# A minibinder interface on S-adenosylmethionine decarboxylase proenzyme

Target, S-adenosylmethionine decarboxylase proenzyme: MKALGKHIIIELWGCDREMLDSQEVVEKALVEATEKCNATLLKVVTHKFAPQGVSGVAVIAESHISIHTWPELGYAALDIFTCGNADPYNGIPVFKEYFRASKANIMEIKRGVNFD

Starting minibinder, 66 residues: GSSEVSEEELQFLLAFRARHIRELAKIMGRKDEIVKIMARDSLANLKAEGFGEELKEEREFLESLL

Predicted starting complex, target first:
């Protein structure tokens, strides 16, 4: 199989606005989620925007975890793509705990299959 | 620890935020109040960073939702 990864899109709702707007919390969550997914972290990039919102990416060998927050809405959009023995589903509890999310919508993308 | 990002990385992050809003608008509707709030916030982010010309397509799209 040429596409050897698992890719999930996560939407978190009901999050703590202060936590979503913290560059430090987002960075910690990305690092811990990478470890829980059994992936090797190469680099973390985070940026806090004015007036609010944080974006971040954990760069993993041939994969990534990304997060973008809208604190006013208590909402975060996440993208976890992992390869090999890494399991992206293990990252979900990490983000839910750090951001105190009350609801998570999860969509798995299966590469090479029909999406009609 | 904060990390310092390049201008190219910032533009990529802002473009992704706009693209995400575009996808949500397709699902929830262009007139959805959540979509409008996201667009206003992300437009404010883009304006604060000063990339209005570099991200003209994204800026115009976000404005079209308001």
């Amino acid at each position: 199989m040429k596409a050897l990864g698992k890719h999930i899109i996560i939407e978190l709702w009901g999050c703590d606005r202060e936590m979503l707007d913290s560059q430090e919390v987002v960075e910690k969550a990305l690092v811990e989620a990478t470890e829980k997914c059994n992936a090797t972290l190469l680099k973390v990039v985070t940026h806090k925007f004015a007036p609010q919102g944080v974006s971040g990416v954990a760069v993993i060998a041939e994969s990534h975890i990304s997060i973008h927050t809208w604190p006013e809405l208590g909402y975060a959009a996440l993208d976890i793509f992992t390869c090999g023995n890494a399991d992206p589903y293990n990252g979900i509890p990490v983000f839910k705990e750090y951001f105190r999310a009350s609801k998570a919508n999860i969509m798995e993308i299966k590469r090479g299959v029909n999406f009609d | 620890g904060s990390s310092e990002v390049s201008e190219e990385e910032l533009q990529f992050l802002l473009a992704f935020r706009a693209r995400h809003i575009r996808e949500l608008a397709k699902i929830m509707g262009r007139k959805d109040e959540i979509v409008k709030i996201m667009a206003r916030d992300s437009l404010a982010n883009l304006k604060a960073e000063g990339f209005g010309e570099e991200l003209k397509e994204e800026r115009e799209f976000l404005e079209s939702l308001l």

The site spans a face of the target's β-sheet, including H47, H68, W70 and Y75, along with the F49–G53 loop and the helical residues E72 and L73. The binder covers it with helices 1 and 2.

All structures and binding outcomes here are computed predictions, not measurements. Each candidate is made from the incumbent, the best design so far, and its replacements carry forward only if it takes over.

## The loop and the neighboring aromatics

The first candidate is L24K+N45T. In helix 1, L24 grazes target E11 and Y75. In helix 2, N45 rests on target F49 and hydrogen-bonds to the backbone of A50 and Q52. The prediction is a probable loss in affinity. K24 forms a salt bridge with target E11, but T45 lacks the Q52 bond, and binder S42 loses its bond to target W70. Neither replacement can be blamed alone.

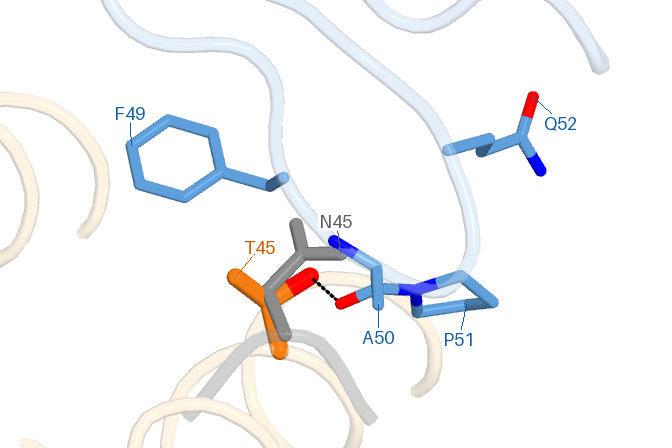
N45T, with the old side chain gray, the new one orange, and target F49, A50, P51 and Q52 blue. In every panel, a dashed line is a polar contact in that particular model; the text counts only contacts that most of the models share.

L14A trims a helix 1 leucine that lies against target F49. On predicted binding, the advantage goes to the incumbent by a wide margin. No reliable pose emerges, suggesting that the aromatic ring needs more nonpolar cover than alanine provides.

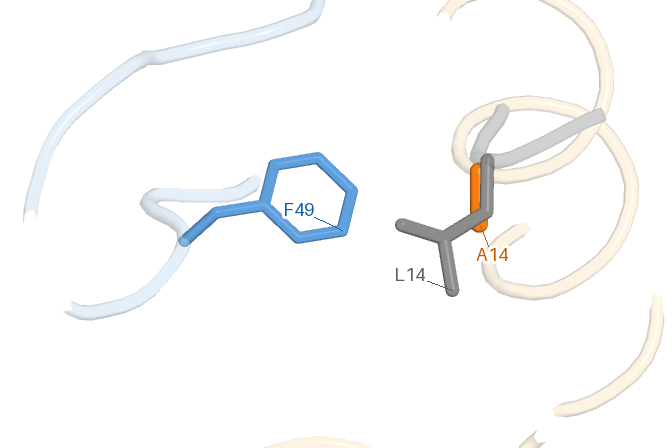
L14A beside target F49.

I37N puts an amide in helix 2 where isoleucine touches target E72 and L73. Against the incumbent, it likely loses heavily on binding. N37 makes no lasting target contact, probably because a polar group is a poor partner for that leucine.

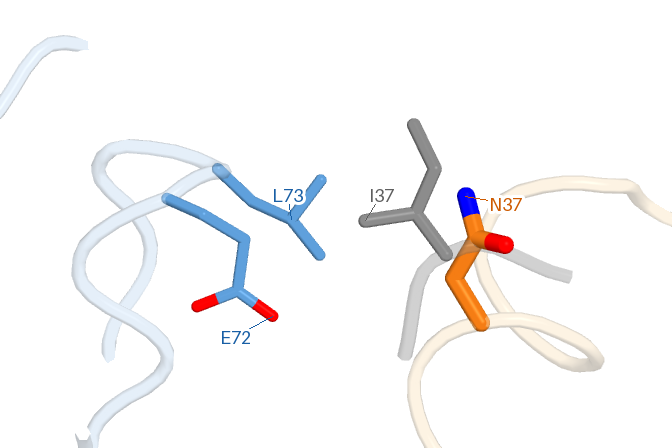
I37N with target E72 and L73.

M38Y changes the helix 2 methionine nestled among target W70, L73 and Y75. Owing to this replacement, the modeled complex weakens sharply. The binder's placement becomes uncertain; a rigid ring may not fit where a flexible chain does.

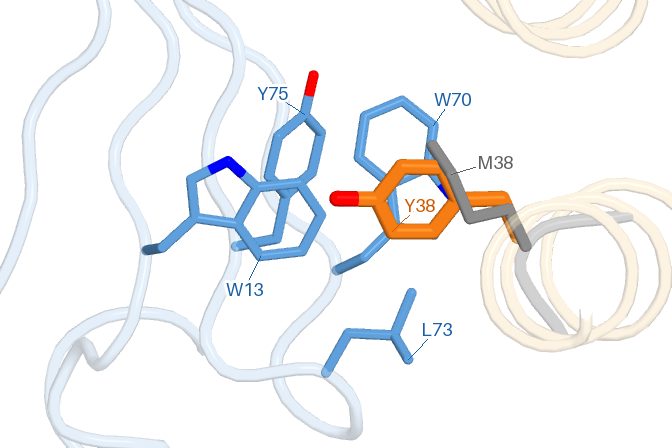
M38Y overlaid on the incumbent's pose, with target W13, W70, L73 and Y75.

S42N+N45T alters helix 2 at the serine bonded to target W70 and the asparagine bonded to the target loop. The read on this pair is probably a large loss in affinity. There is no dependable pose to explain it or to separate the two effects.

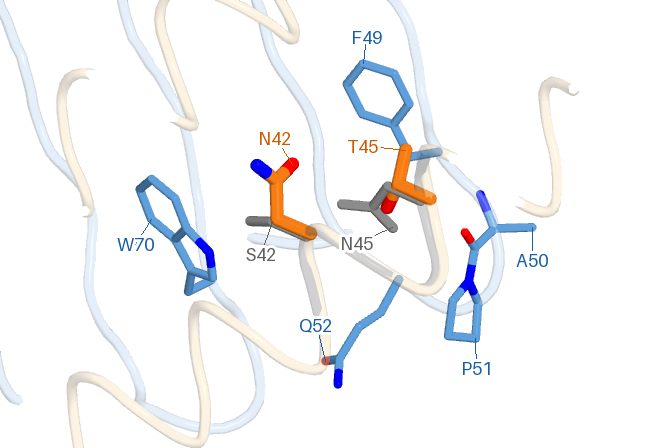
S42N+N45T overlaid on the incumbent's pose, with target F49–Q52 and W70.

N45L swaps the amide that bonds to target A50 and Q52 for a hydrocarbon of similar size. Between candidate and incumbent, predicted binding strongly favors the incumbent. The candidate cannot be placed with confidence, plausibly because leucine's side chain offers the loop backbone no hydrogen bond.

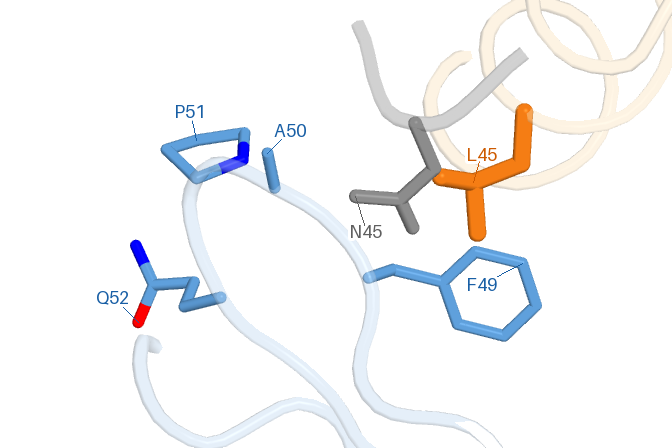
N45L against target F49–Q52.

## H47 and the adjoining loop

L10V shortens the helix 1 residue resting on target H47. Against the incumbent, it likely wins on binding, and V10 carries forward. Valine touches the same histidine, so the contacts do not explain the gain.

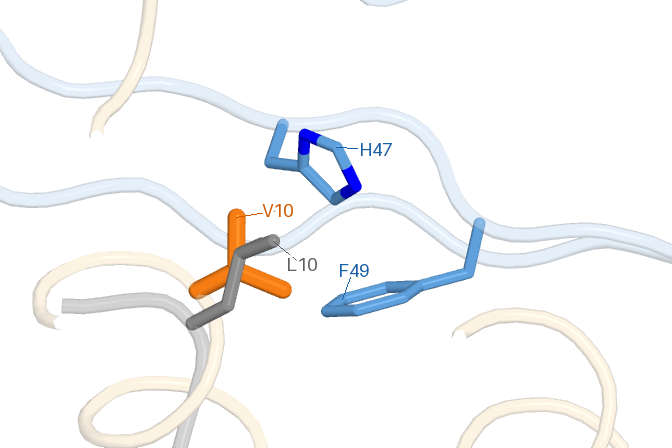
L10V with target H47 and F49.

N45G removes the binder side chain that meets target F49, A50 and Q52. With this replacement, the complex is expected to weaken greatly. No trustworthy pose results. Glycine gives up the side-chain contacts and may also loosen helix 2.

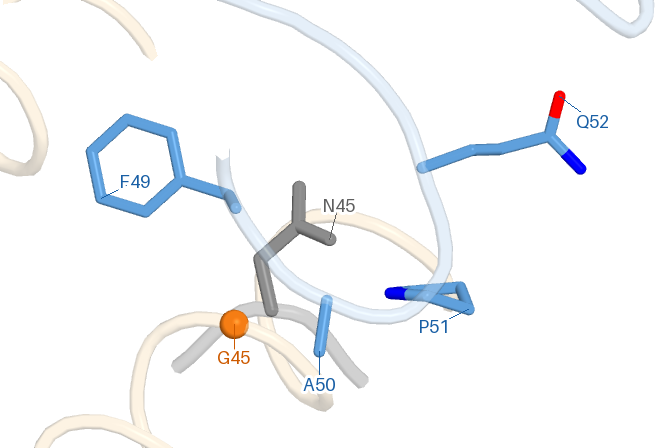
N45G beside target F49–Q52.

E49Y replaces a helix 2 glutamate that hydrogen-bonds to target H47 and leans on both H47 and F49. The likely result is a steep drop in affinity. The binding geometry is unresolved; tyrosine may be too bulky to reproduce the carboxylate's approach to the histidine.

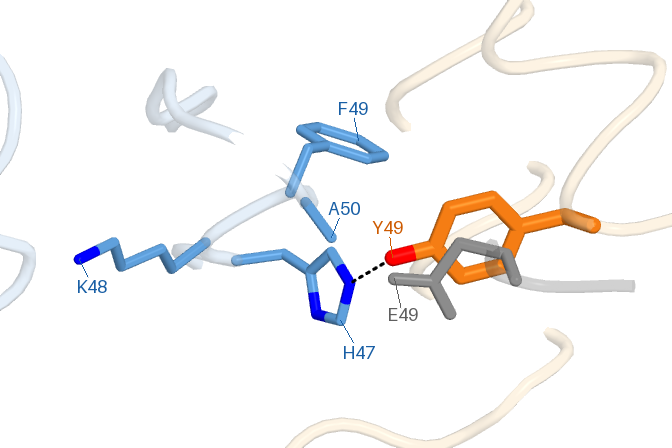
E49Y with target H47, K48, F49 and A50.

N45H puts an imidazole in place of the amide bonded to target A50 and Q52. In computed binding, the incumbent has a large advantage. H45 keeps the F49 contact and the Q52 bond, though not the A50 bond. That difference need not be the cause, as the stiff ring may simply suit the loop poorly.

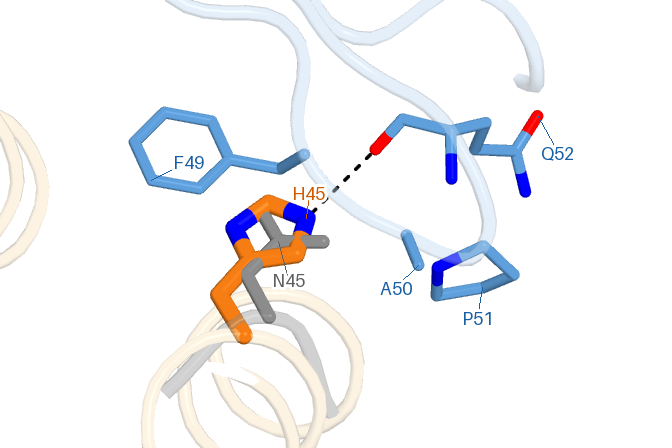
N45H facing target F49–Q52.

N45K brings a long, charged chain to the same loop-binding position. Against the incumbent, it likely loses on binding. K45 retains target F49 and the Q52 bond but misses A50. Elsewhere, binder D41 gains a bond to target W70, and binder E49 stops packing against target H47. An amine may be an imperfect stand-in for a neutral amide.

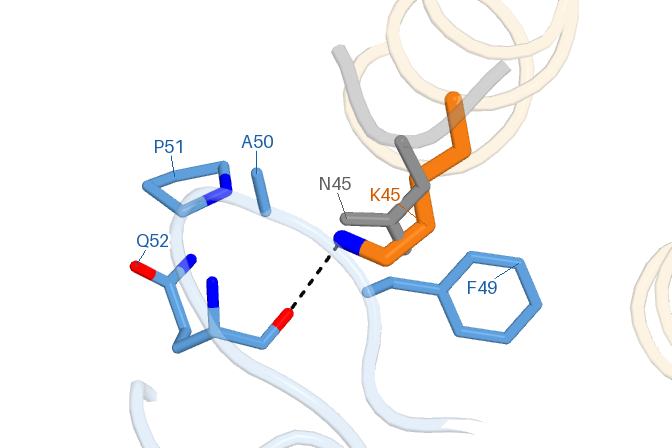
N45K alongside target F49–Q52.

## The sheet around W70, and E72

R17T shortens a helix 1 arginine that lies across target F49, H68 and W70 and hydrogen-bonds to S55 and the backbone of V54 and T69. Owing to the replacement, the modeled complex becomes much weaker. T17 reaches only H68, through packing and a hydrogen bond. Binder F12 and L13 gain contacts, while F16, M38 and N45 each give something up. Threonine probably lacks the reach to sustain arginine's network.

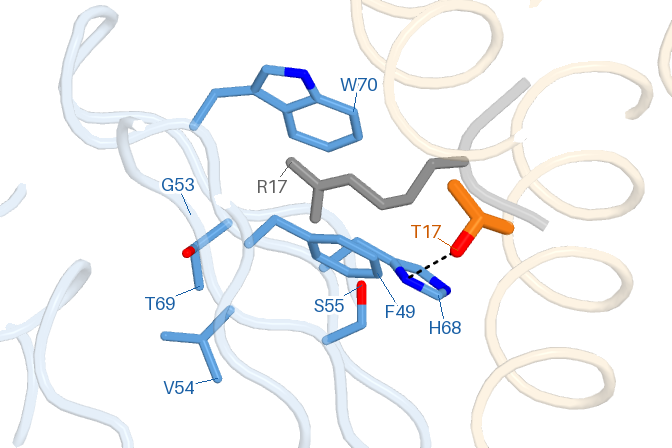
R17T among target F49, V54, S55, H68, T69 and W70.

I21M changes a helix 1 isoleucine that sits on target W70. Predicted binding puts the incumbent far ahead. M21 still touches W70, and binder L13 and F16 add contacts with target G56 and V57, respectively. The contacts leave the loss unexplained, although ordering a more flexible side chain could carry a cost.

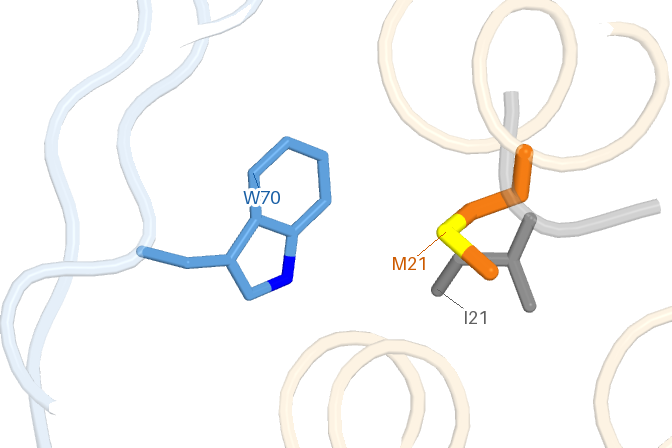
I21M against target W70.

D41T replaces a helix 2 aspartate that touches target W70 and holds its negative charge near target E72. It likely beats the incumbent on binding, so T41 joins V10. Threonine keeps the W70 contact and both packs against and hydrogen-bonds to E72. The gain plausibly comes from exchanging charge repulsion for a favorable polar contact.

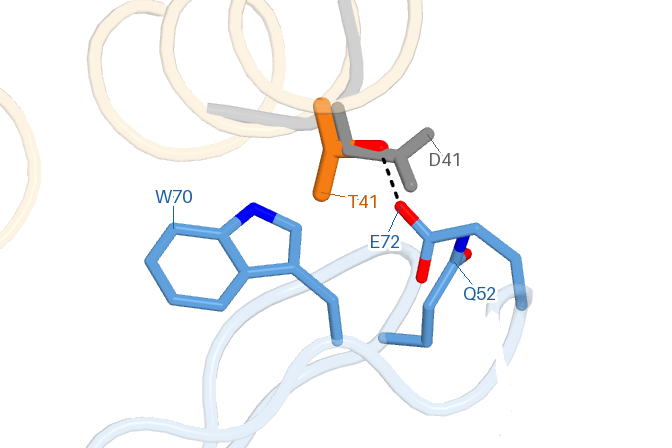
D41T with target Q52, W70 and E72.

## The loop backbone and H68

E4N+N45Q pairs a change in the binder's N-terminal loop, where E4 has no stable target contact, with a longer amide at the position bonded to target A50 and Q52. The complex is predicted to strengthen, and both replacements carry forward. N4 also finds no steady partner. Q45 keeps target F49 and the Q52 bond without the A50 bond, while binder T41 gains a bond to Q52. The A50 bond thus appears dispensable in this setting, but neither replacement can take sole credit.

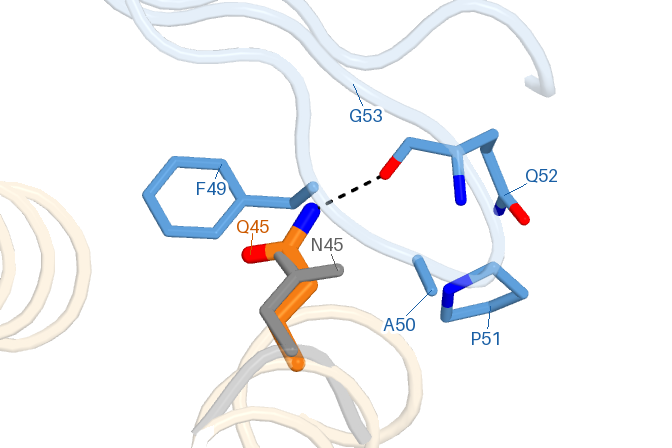
N45Q with target F49–G53.

G1Y+Q45F introduces aromatics at the binder's N-terminus, which does not engage the target steadily, and at the glutamine touching target F49 and Q52. The read here is probably a major loss in affinity. No convincing pose is found. Phenylalanine's inability to bond to the loop is a plausible cause, though its effect is not isolated.

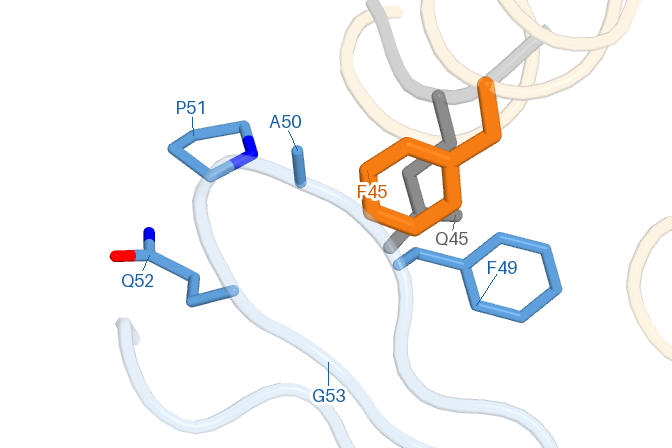
Q45F beside target F49–G53.

F16M+A48N changes a helix 1 ring resting on target H68 and a helix 2 alanine that just brushes target A50. On predicted binding, the advantage goes to the candidate, which becomes the incumbent. M16 only skims H68, while N48 hydrogen-bonds to the A50 backbone. The added bond may outweigh the lighter packing, but the two replacements are only assessed together.

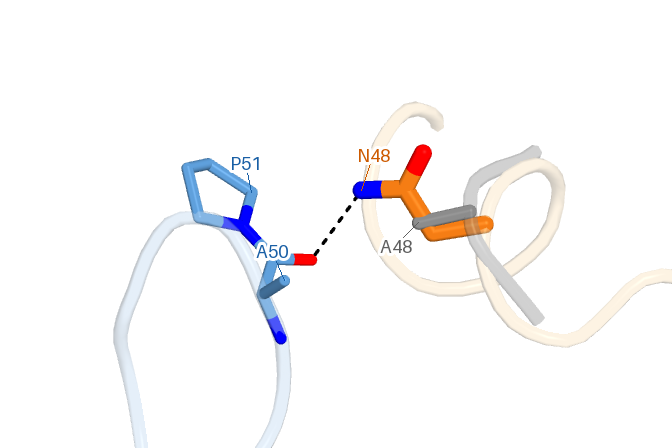
A48N with target A50 and P51.

## The whole interface

The best design carries E4N+L10V+F16M+D41T+N45Q+A48N. It has a confidently modeled interface and is predicted to bind far better than the starting design.

Its sequence: GSSNVSEEEVQFLLAMRARHIRELAKIMGRKDEIVKIMARTSLAQLKNEGFGEELKEEREFLESLL

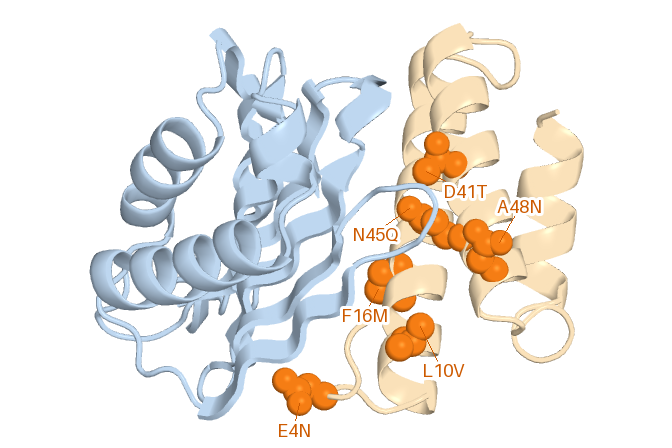
The final complex, with the target pale blue, the binder pale orange, and side chains that differ from the start as orange spheres.

The predictions favor a binder whose R17 reaches across the target sheet to S55 and the backbone of V54 and T69, surrounded by well-fitted nonpolar side chains. These are L14 on target F49, I21 on W70, I37 on L73, and M38 among W70, L73 and Y75. At target H47, they prefer valine to leucine at binder position 10, and glutamate to tyrosine at 49.

Along helix 2, they also favor neutral hydrogen-bonding groups: threonine at 41 beside target E72, an amide at 45 facing the loop backbone, and possibly asparagine at 48. They argue against shortening binder residues 14 or 17, putting methionine at 21, making 37 polar, or placing a negative charge at 41. Rings at 38, 45 or 49 are likewise disfavored, as are leucine, glycine and lysine at 45.